The target was a TonB C-terminal domain-containing protein from Myxococcota.

Target sequence: MPSPKIALALGVLLSALASADASRAAAQEDGGFDRSAASSALSSVDLAKCKNPKAARGEGHVLVRFAPSGSASEAVVDKGPMVGTPVAKCIAGQYKKAKVPAFKGQPVQVGKTFHFD

Starting nanobody, numbered sequentially along the chain: EVQLVESGGGLVQPGGSLRLSCAASDYTSDRDFFGWYRQAPGKGREFVAAIFPGGFILYADSVKGRFTISRDNSKNTVYLQMNSLRAEDTAVYYCAAEGVGPPPTWYWGQGTQVTVSS

Co-folded model of the target and the binder:
Amino acid sequence: MPSPKIALALGVLLSALASADASRAAAQEDGGFDRSAASSALSSVDLAKCKNPKAARGEGHVLVRFAPSGSASEAVVDKGPMVGTPVAKCIAGQYKKAKVPAFKGQPVQVGKTFHFD
Amino acid sequence: EVQLVESGGGLVQPGGSLRLSCAASDYTSDRDFFGWYRQAPGKGREFVAAIFPGGFILYADSVKGRFTISRDNSKNTVYLQMNSLRAEDTAVYYCAAEGVGPPPTWYWGQGTQVTVSS
């Protein structure tokens, strides 16, 4: 009397739950370094403290090195009109405040384009 | 005050190698920043490689795996070994340092020309 349709429906539900768990496990395949957290942290950096009427302005790029602790251990402005100026040091200093969840392995270097006015 | 003098630039074929040197007049510790920058004709200045306090090294993505920055503290000299050179590496290369002091001050060398041409 029980139809095979009921058995198939139960099998599909169990597979969906297992797939959701596998999807969360697959989100850890990046070696623990959370690229989304890094992108969000770098996008949230506020450069207002570095504003100066005499400073170079425009589009720039920064290289940021995250230590396994999750802290940004080093940063350098590598492209743009600010390169090698005091304002670039200020900008790099703001990016060094970025934090991500701790991870294992070697430090990770990421880049970020920014606009500085 | 720190004076920086670059040397080792020149004309080289694609795939060739050059070693740039940057001699500093007053180098007191490994807690100073030392970096190489370059500027190609008609372009803005760009970061190449640096040694940070504590010995951390960063490379621009465009040179990683081809260039090696190093330091000899006994000679107050920072080096840039450039291998597998390409036409896009043609530029004036500048050594820079940030001295410790109130206030910290950027110091630049005069630049040395690197030309990669067949």
């Amino acid at each position: 009397m029980p139809s095979p349709k009921i058995a198939l429906a139960l099998g599909v539900l169990l597979s969906a739950l297992a797939s959701a768990d596998a999807s969360r496990a697959a989100a850890q395949e990046d070696g623990g370094f959370d690229r989304s957290a890094a992108s969000s942290a770098l996008s949230s950096v506020d450069l207002a403290k570095c504003k100066n009427p005499k400073a170079a302005r425009g589009e720039g790029h920064v290289l940021v090195r995250f230590a396994p602790s999750g802290s940004a251990s080093e940063a350098v402005v590598d492209k743009g009109p600010m390169v090698g100026t005091p304002v670039a040091k200020c900008i790099a200093g703001q990016y060094k405040k970025a934090k991500v969840p701790a991870f294992k392995g070697q430090p990770v270097q990421v880049g970020k384009t920014f606009h500085f006015d | 005050e720190v004076q920086l003098v670059e040397s080792g630039g020149g004309l080289v074929q694609p795939g060739g190698s050059l070693r740039l040197s940057c001699a500093a007049s007053d180098y007191t510790s490994d807690r100073d920043f030392f970096g190489w920058y370059r500027q190609a004709p008609g372009k803005g200045r760009e970061f190449v490689a640096a040694i940070f306090p504590g010995g951390f090294i960063l490379y621009a993505d465009s040179v990683k795996g081809r260039f090696t920055i190093s330091r000899d503290n006994s000679k107050n000299t920072v080096y840039l070994q450039m291998n597998s050179l390409r036409a896009e590496d043609t530029a004036v290369y500048y050594c820079a340092a940030e001295g410790v002091g109130p206030p910290p001050t950027w110091y630049w060398g005069q630049g040395t020309q690197v030309t990669v041409s067949s």

All structures and effects on binding described here came from computation, and none was measured in the laboratory.

The first trial made the edit F52→L in the nanobody's CDR2, where the phenylalanine had rested against E74 on a target strand. Computed binding went down. The variant could not be placed on the target with confidence, so there were no new contacts to read, though the loss suggested that leucine was a poor substitute for the flat ring.

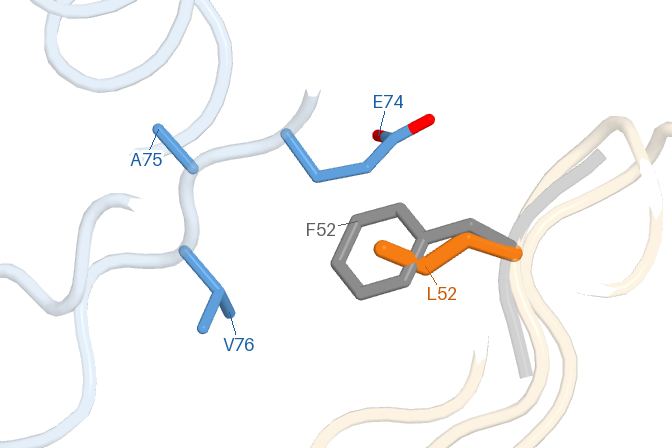
F52→L laid onto the parent's pose near target E74, A75 and V76, with the old side chain gray, the new one orange and target residues blue. Here and below, any dashes link polar atoms that lie close in one sampled model; only those that persist from model to model count as bonds in the text.

Next came L58→M, also in CDR2. The leucine had touched target R65, E74, V76 and Q109. Computed binding rose sharply, and this design became the parent. Methionine kept those contacts and added L63 and A75, probably because its longer, unbranched chain could settle further across the target's strands.

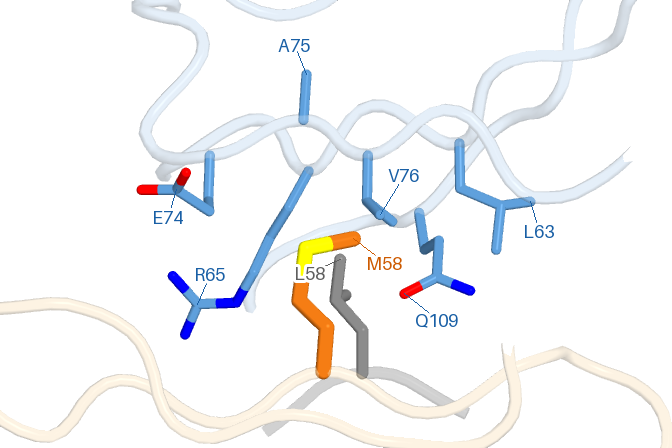
L58→M with target L63, R65, E74, A75, V76 and Q109.

In CDR3, E98→D shortened a side chain that lay against K89, on a target helix, and formed a salt bridge with it. Computed binding held steady, and the edit was dropped. Aspartate made the same contact and bridge, so either length of acid apparently served.

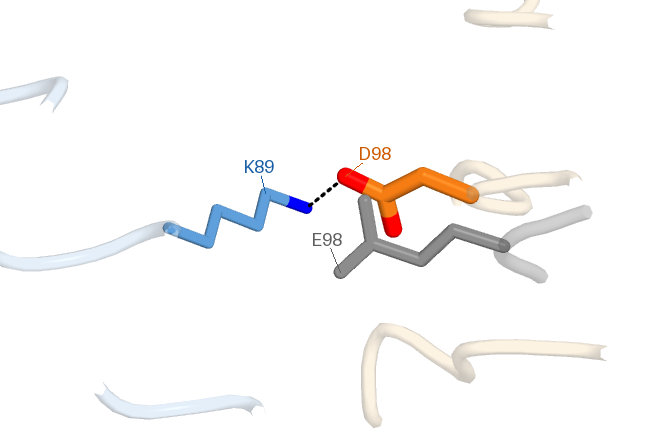
E98→D with target K89.

E98→Y replaced that same salt-bridging glutamate with a neutral ring. Up went computed binding, and Y98 was carried forward. The tyrosine lay against target K89 without a bridge, while nanobody W106 gained contact with K89 and a hydrogen bond to the target's T85 backbone, and nanobody F56 reached target R65. A ring covering the lysine's hydrocarbon stem may have been worth more than the charge pair.

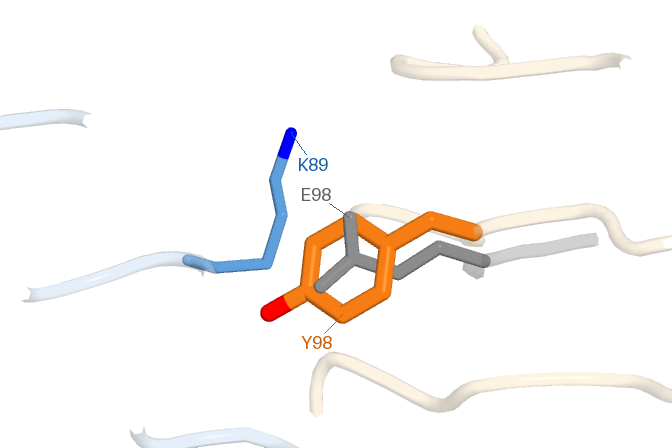
E98→Y with target K89.

P104→G altered a CDR3 proline that had no lasting contact with the target. It made no appreciable difference to computed binding, and the parent stayed. The glycine only grazed target P86, consistent with a position at the margin of the interface.

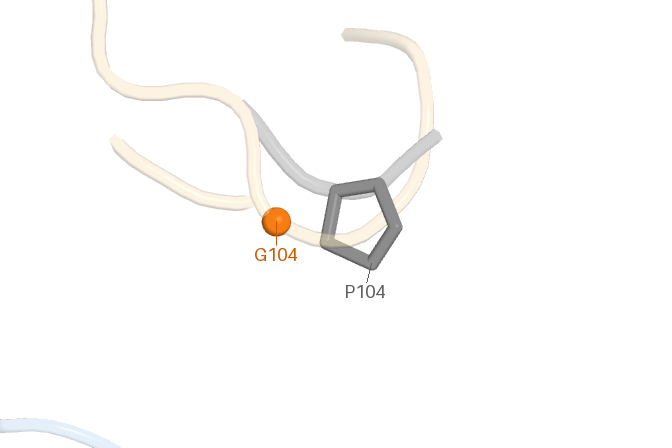
P104→G, with no target residue near enough to be drawn.

The following trial combined F52→S and Y98→D. In the parent, F52 touched target E74 and V76, and Y98 touched K89. Computed binding fell steeply. The nanobody adopted a different pose, with S52 hydrogen-bonded to E74 and D98 bridged to K89. These polar links seemingly could not replace two rings, although the loss could not be apportioned between the edits.

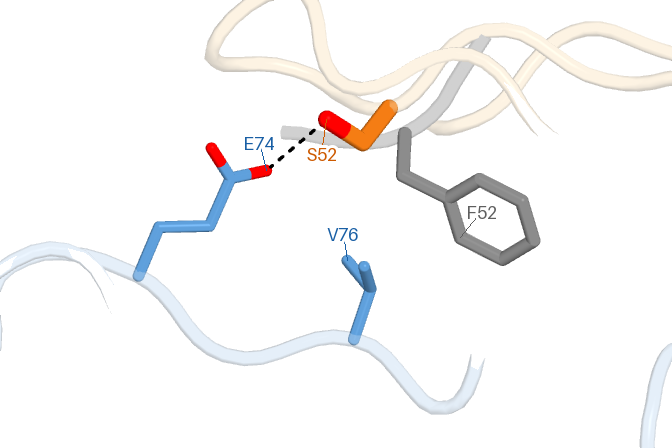
F52→S near target E74 and V76, with the parent laid onto the variant's pose.

W106→F reduced a CDR3 tryptophan that touched target G84, T85 and K89 and hydrogen-bonded to the T85 backbone. Computed binding went up, giving a new parent. Phenylalanine retained all three neighbors without the hydrogen bond. That bond was evidently dispensable, and the smaller ring may have fitted better where the target's loop meets its helix.

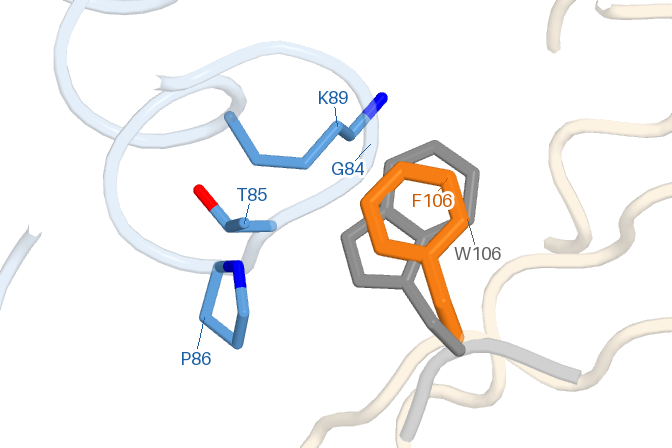
W106→F with target G84, T85, P86 and K89.

F33→L and Y98→F were then made together. F33, in CDR1, had only brushed target K89, whereas Y98 lay against it. The pair raised computed binding, and both edits were kept. L33 had no persistent target contact, and F98 remained on K89, so the tyrosine hydroxyl appeared unnecessary. The contacts did not explain the gain, and neither edit could be credited alone.

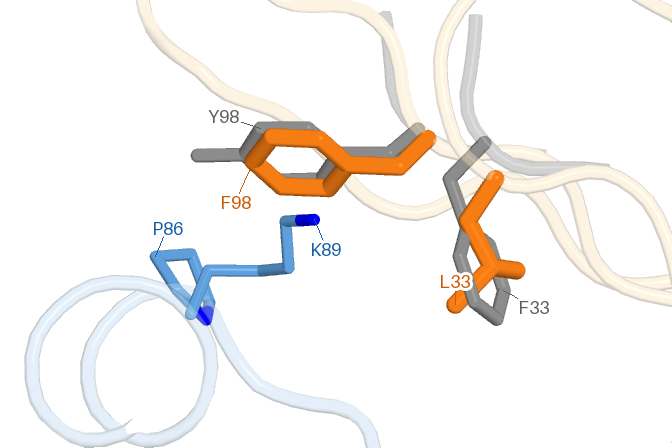
F33→L and Y98→F with target P86 and K89.

F56→Y added a hydroxyl to the CDR2 ring that sat against target R65. Computed binding was essentially unchanged, so F56 stayed. Tyrosine touched S73 as well as R65, but the extra contact seemed to be worth little.

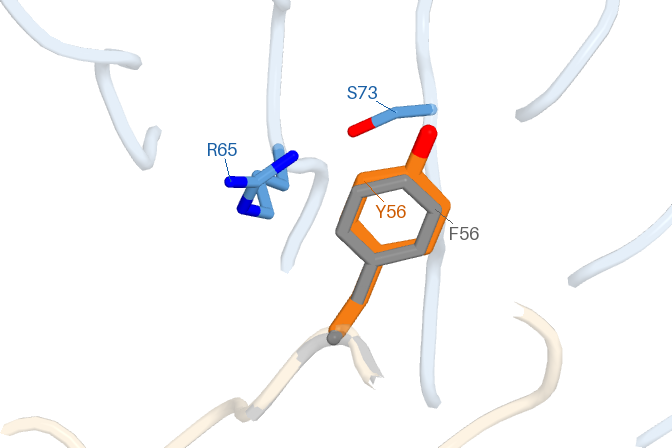
F56→Y with target R65 and S73.

D32→E and F52→G lengthened a CDR1 acid that bridged to target K89 and removed the ring lying on target E74 and V76. There was a large drop in computed binding, and no reliable pose emerged. Given the earlier results at position 52, the missing ring was the likelier cause, but D32→E was never tested separately.

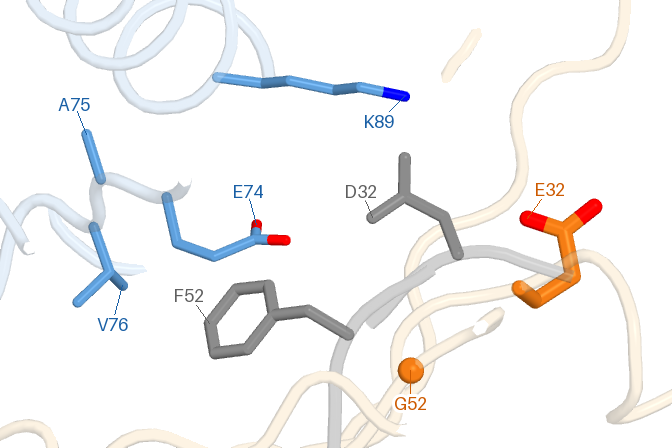
D32→E and F52→G with target E74, A75, V76 and K89.

With F98→P, proline took the place of the CDR3 ring resting on target K89. Computed binding went far down. P98 made no sustained target contact, and nanobody F106 also lost K89, while F56 picked up target E74. Proline probably both uncovered the lysine and constrained the loop backbone in a way that disturbed the neighboring ring.

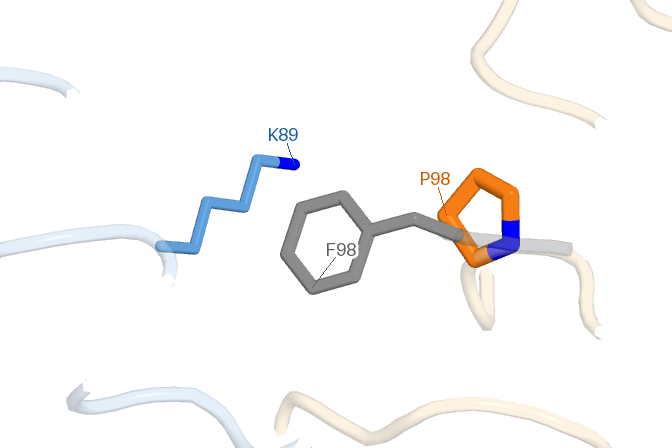
F98→P with target K89.

Another trial paired F52→L with Y59→V in CDR2. F52 had contacted target E74 and V76, and the backbone of Y59 had hydrogen-bonded to target Q109. Computed binding dropped heavily, and the model found no dependable placement. Leucine at 52 had already been harmful alone in the starting design, so the valine's share remained uncertain.

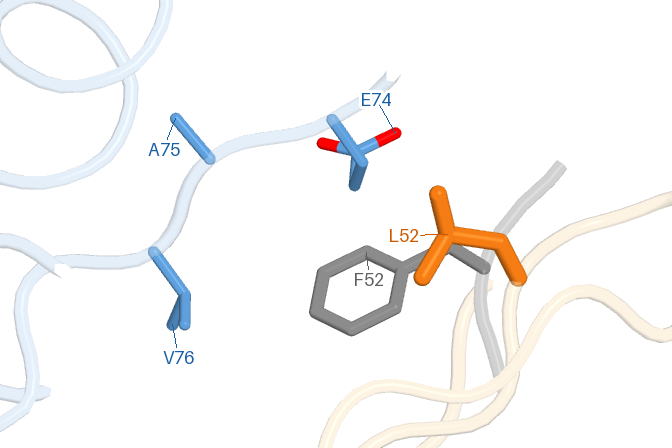
F52→L laid onto the parent's pose near target E74, A75 and V76.

F52→E put an acid in place of the ring on target E74 and V76. This sent computed binding down a long way. The new carboxylate sat close to that of E74, and nanobody M58 lost its contact with target R65. Repulsion between like charges probably compounded the loss of aromatic packing.

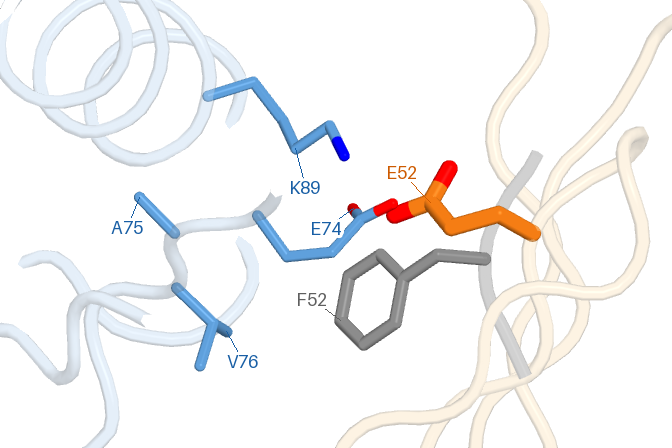
F52→E with target E74, A75, V76 and K89.

P104→H changed the CDR3 proline, which in this parent lightly skimmed target P86. Computed binding stayed level, and the proline was retained. Histidine made the same marginal contact, and, as with glycine, the side chain here seemed to matter little.

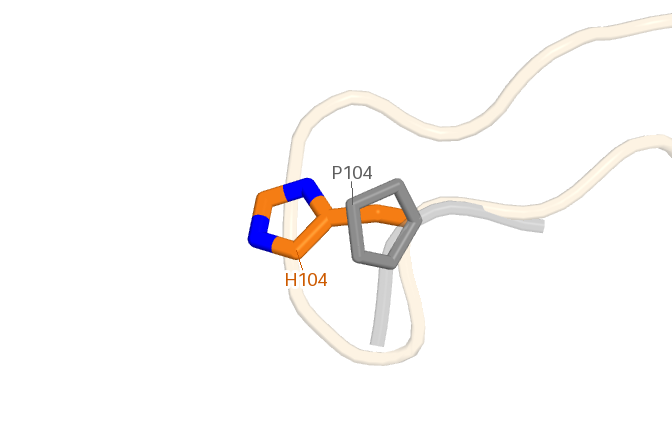
P104→H, with no target residue within drawing range.

F52→Y and F56→I edited two CDR2 rings, the first on target E74 and V76, the second on target R65. Together they left computed binding about where it was, and neither was adopted. Y52 touched E74 but no longer V76, I56 touched R65, S73 and E74, and nanobody D32 came near the like-charged E74. Keeping an aromatic ring at 52 plausibly preserved the interface, though gains and losses may have cancelled.

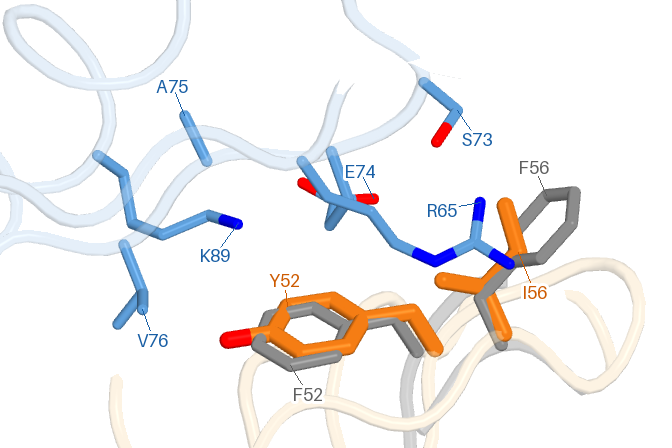
F52→Y and F56→I with target R65, S73, E74, A75, V76 and K89.

F56→H placed a smaller, more polar ring where phenylalanine had met target R65. Computed binding hardly moved, and the parent stood. Histidine still lay against R65, again suggesting a tolerant position.

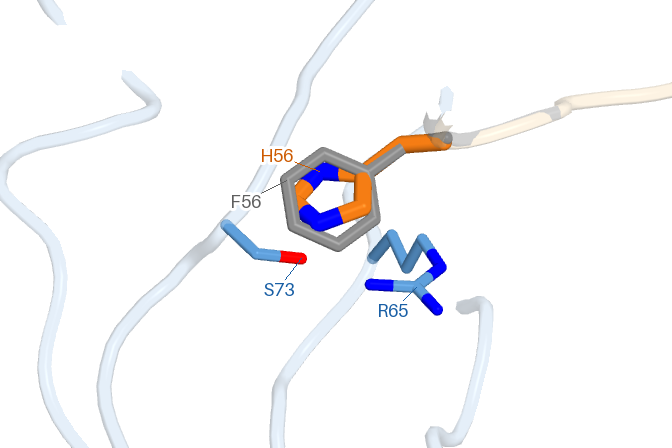
F56→H with target R65 and S73.

F52→L was also combined with Y59→W, replacing the ring on target E74 and V76 and the residue whose backbone bonded to target Q109. A steep fall in computed binding followed, and the pose could not be trusted. Like every variant carrying L52, this one lacked a well-defined interface, so it said little about tryptophan at 59.

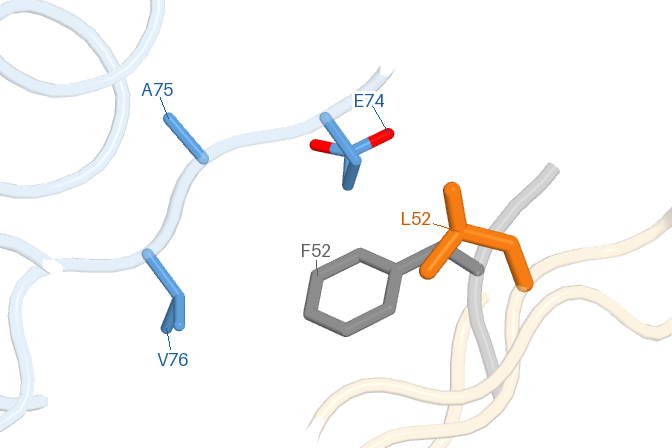
F52→L near target E74, A75 and V76, superposed on the parent's pose.

The best design was the parent established in the eighth trial, which differed from the start by F33→L, L58→M, E98→F and W106→F. Its computed binding was far above that of the starting nanobody, and its interface was predicted with confidence.

Final sequence: EVQLVESGGGLVQPGGSLRLSCAASDYTSDRDLFGWYRQAPGKGREFVAAIFPGGFIMYADSVKGRFTISRDNSKNTVYLQMNSLRAEDTAVYYCAAFGVGPPPTFYWGQGTQVTVSS

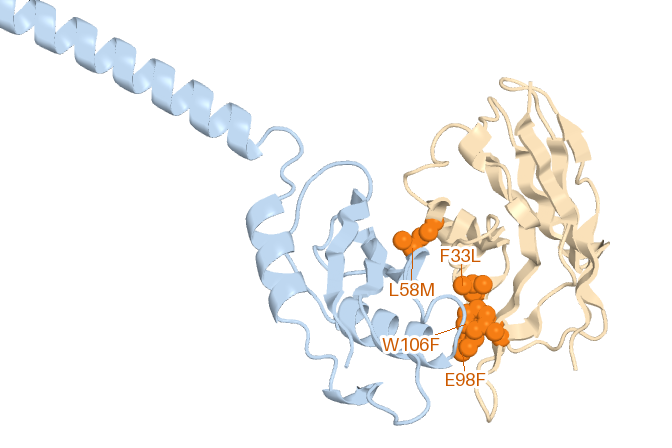
The final complex, with the target pale blue, the nanobody pale orange and the side chains that differ from the start as orange spheres.

On the target's strands, the predictions favored methionine at nanobody position 58, spanning L63, R65, E74, A75, V76 and Q109, and an aromatic ring at 52 against E74 and V76. Around target K89 they favored a ring over an acid at 98 and phenylalanine over tryptophan at 106, with nanobody D32 supplying a salt bridge. Positions 56 and 104 accepted the substitutions tried with no predicted benefit.

The nanobody framework also contributed to the modelled interface, although these positions were never varied. Y37 and R45 met target V83, W108 met G84, D61 hydrogen-bonded to Q109, and F47 lay on V76 and D78, pairing its backbone with that of D78. In CDR2, the backbone of Y59 also bonded to Q109. The predictions argued against proline at 98 and against giving up the ring at 52, whether for leucine, a very small residue or an acid facing target E74.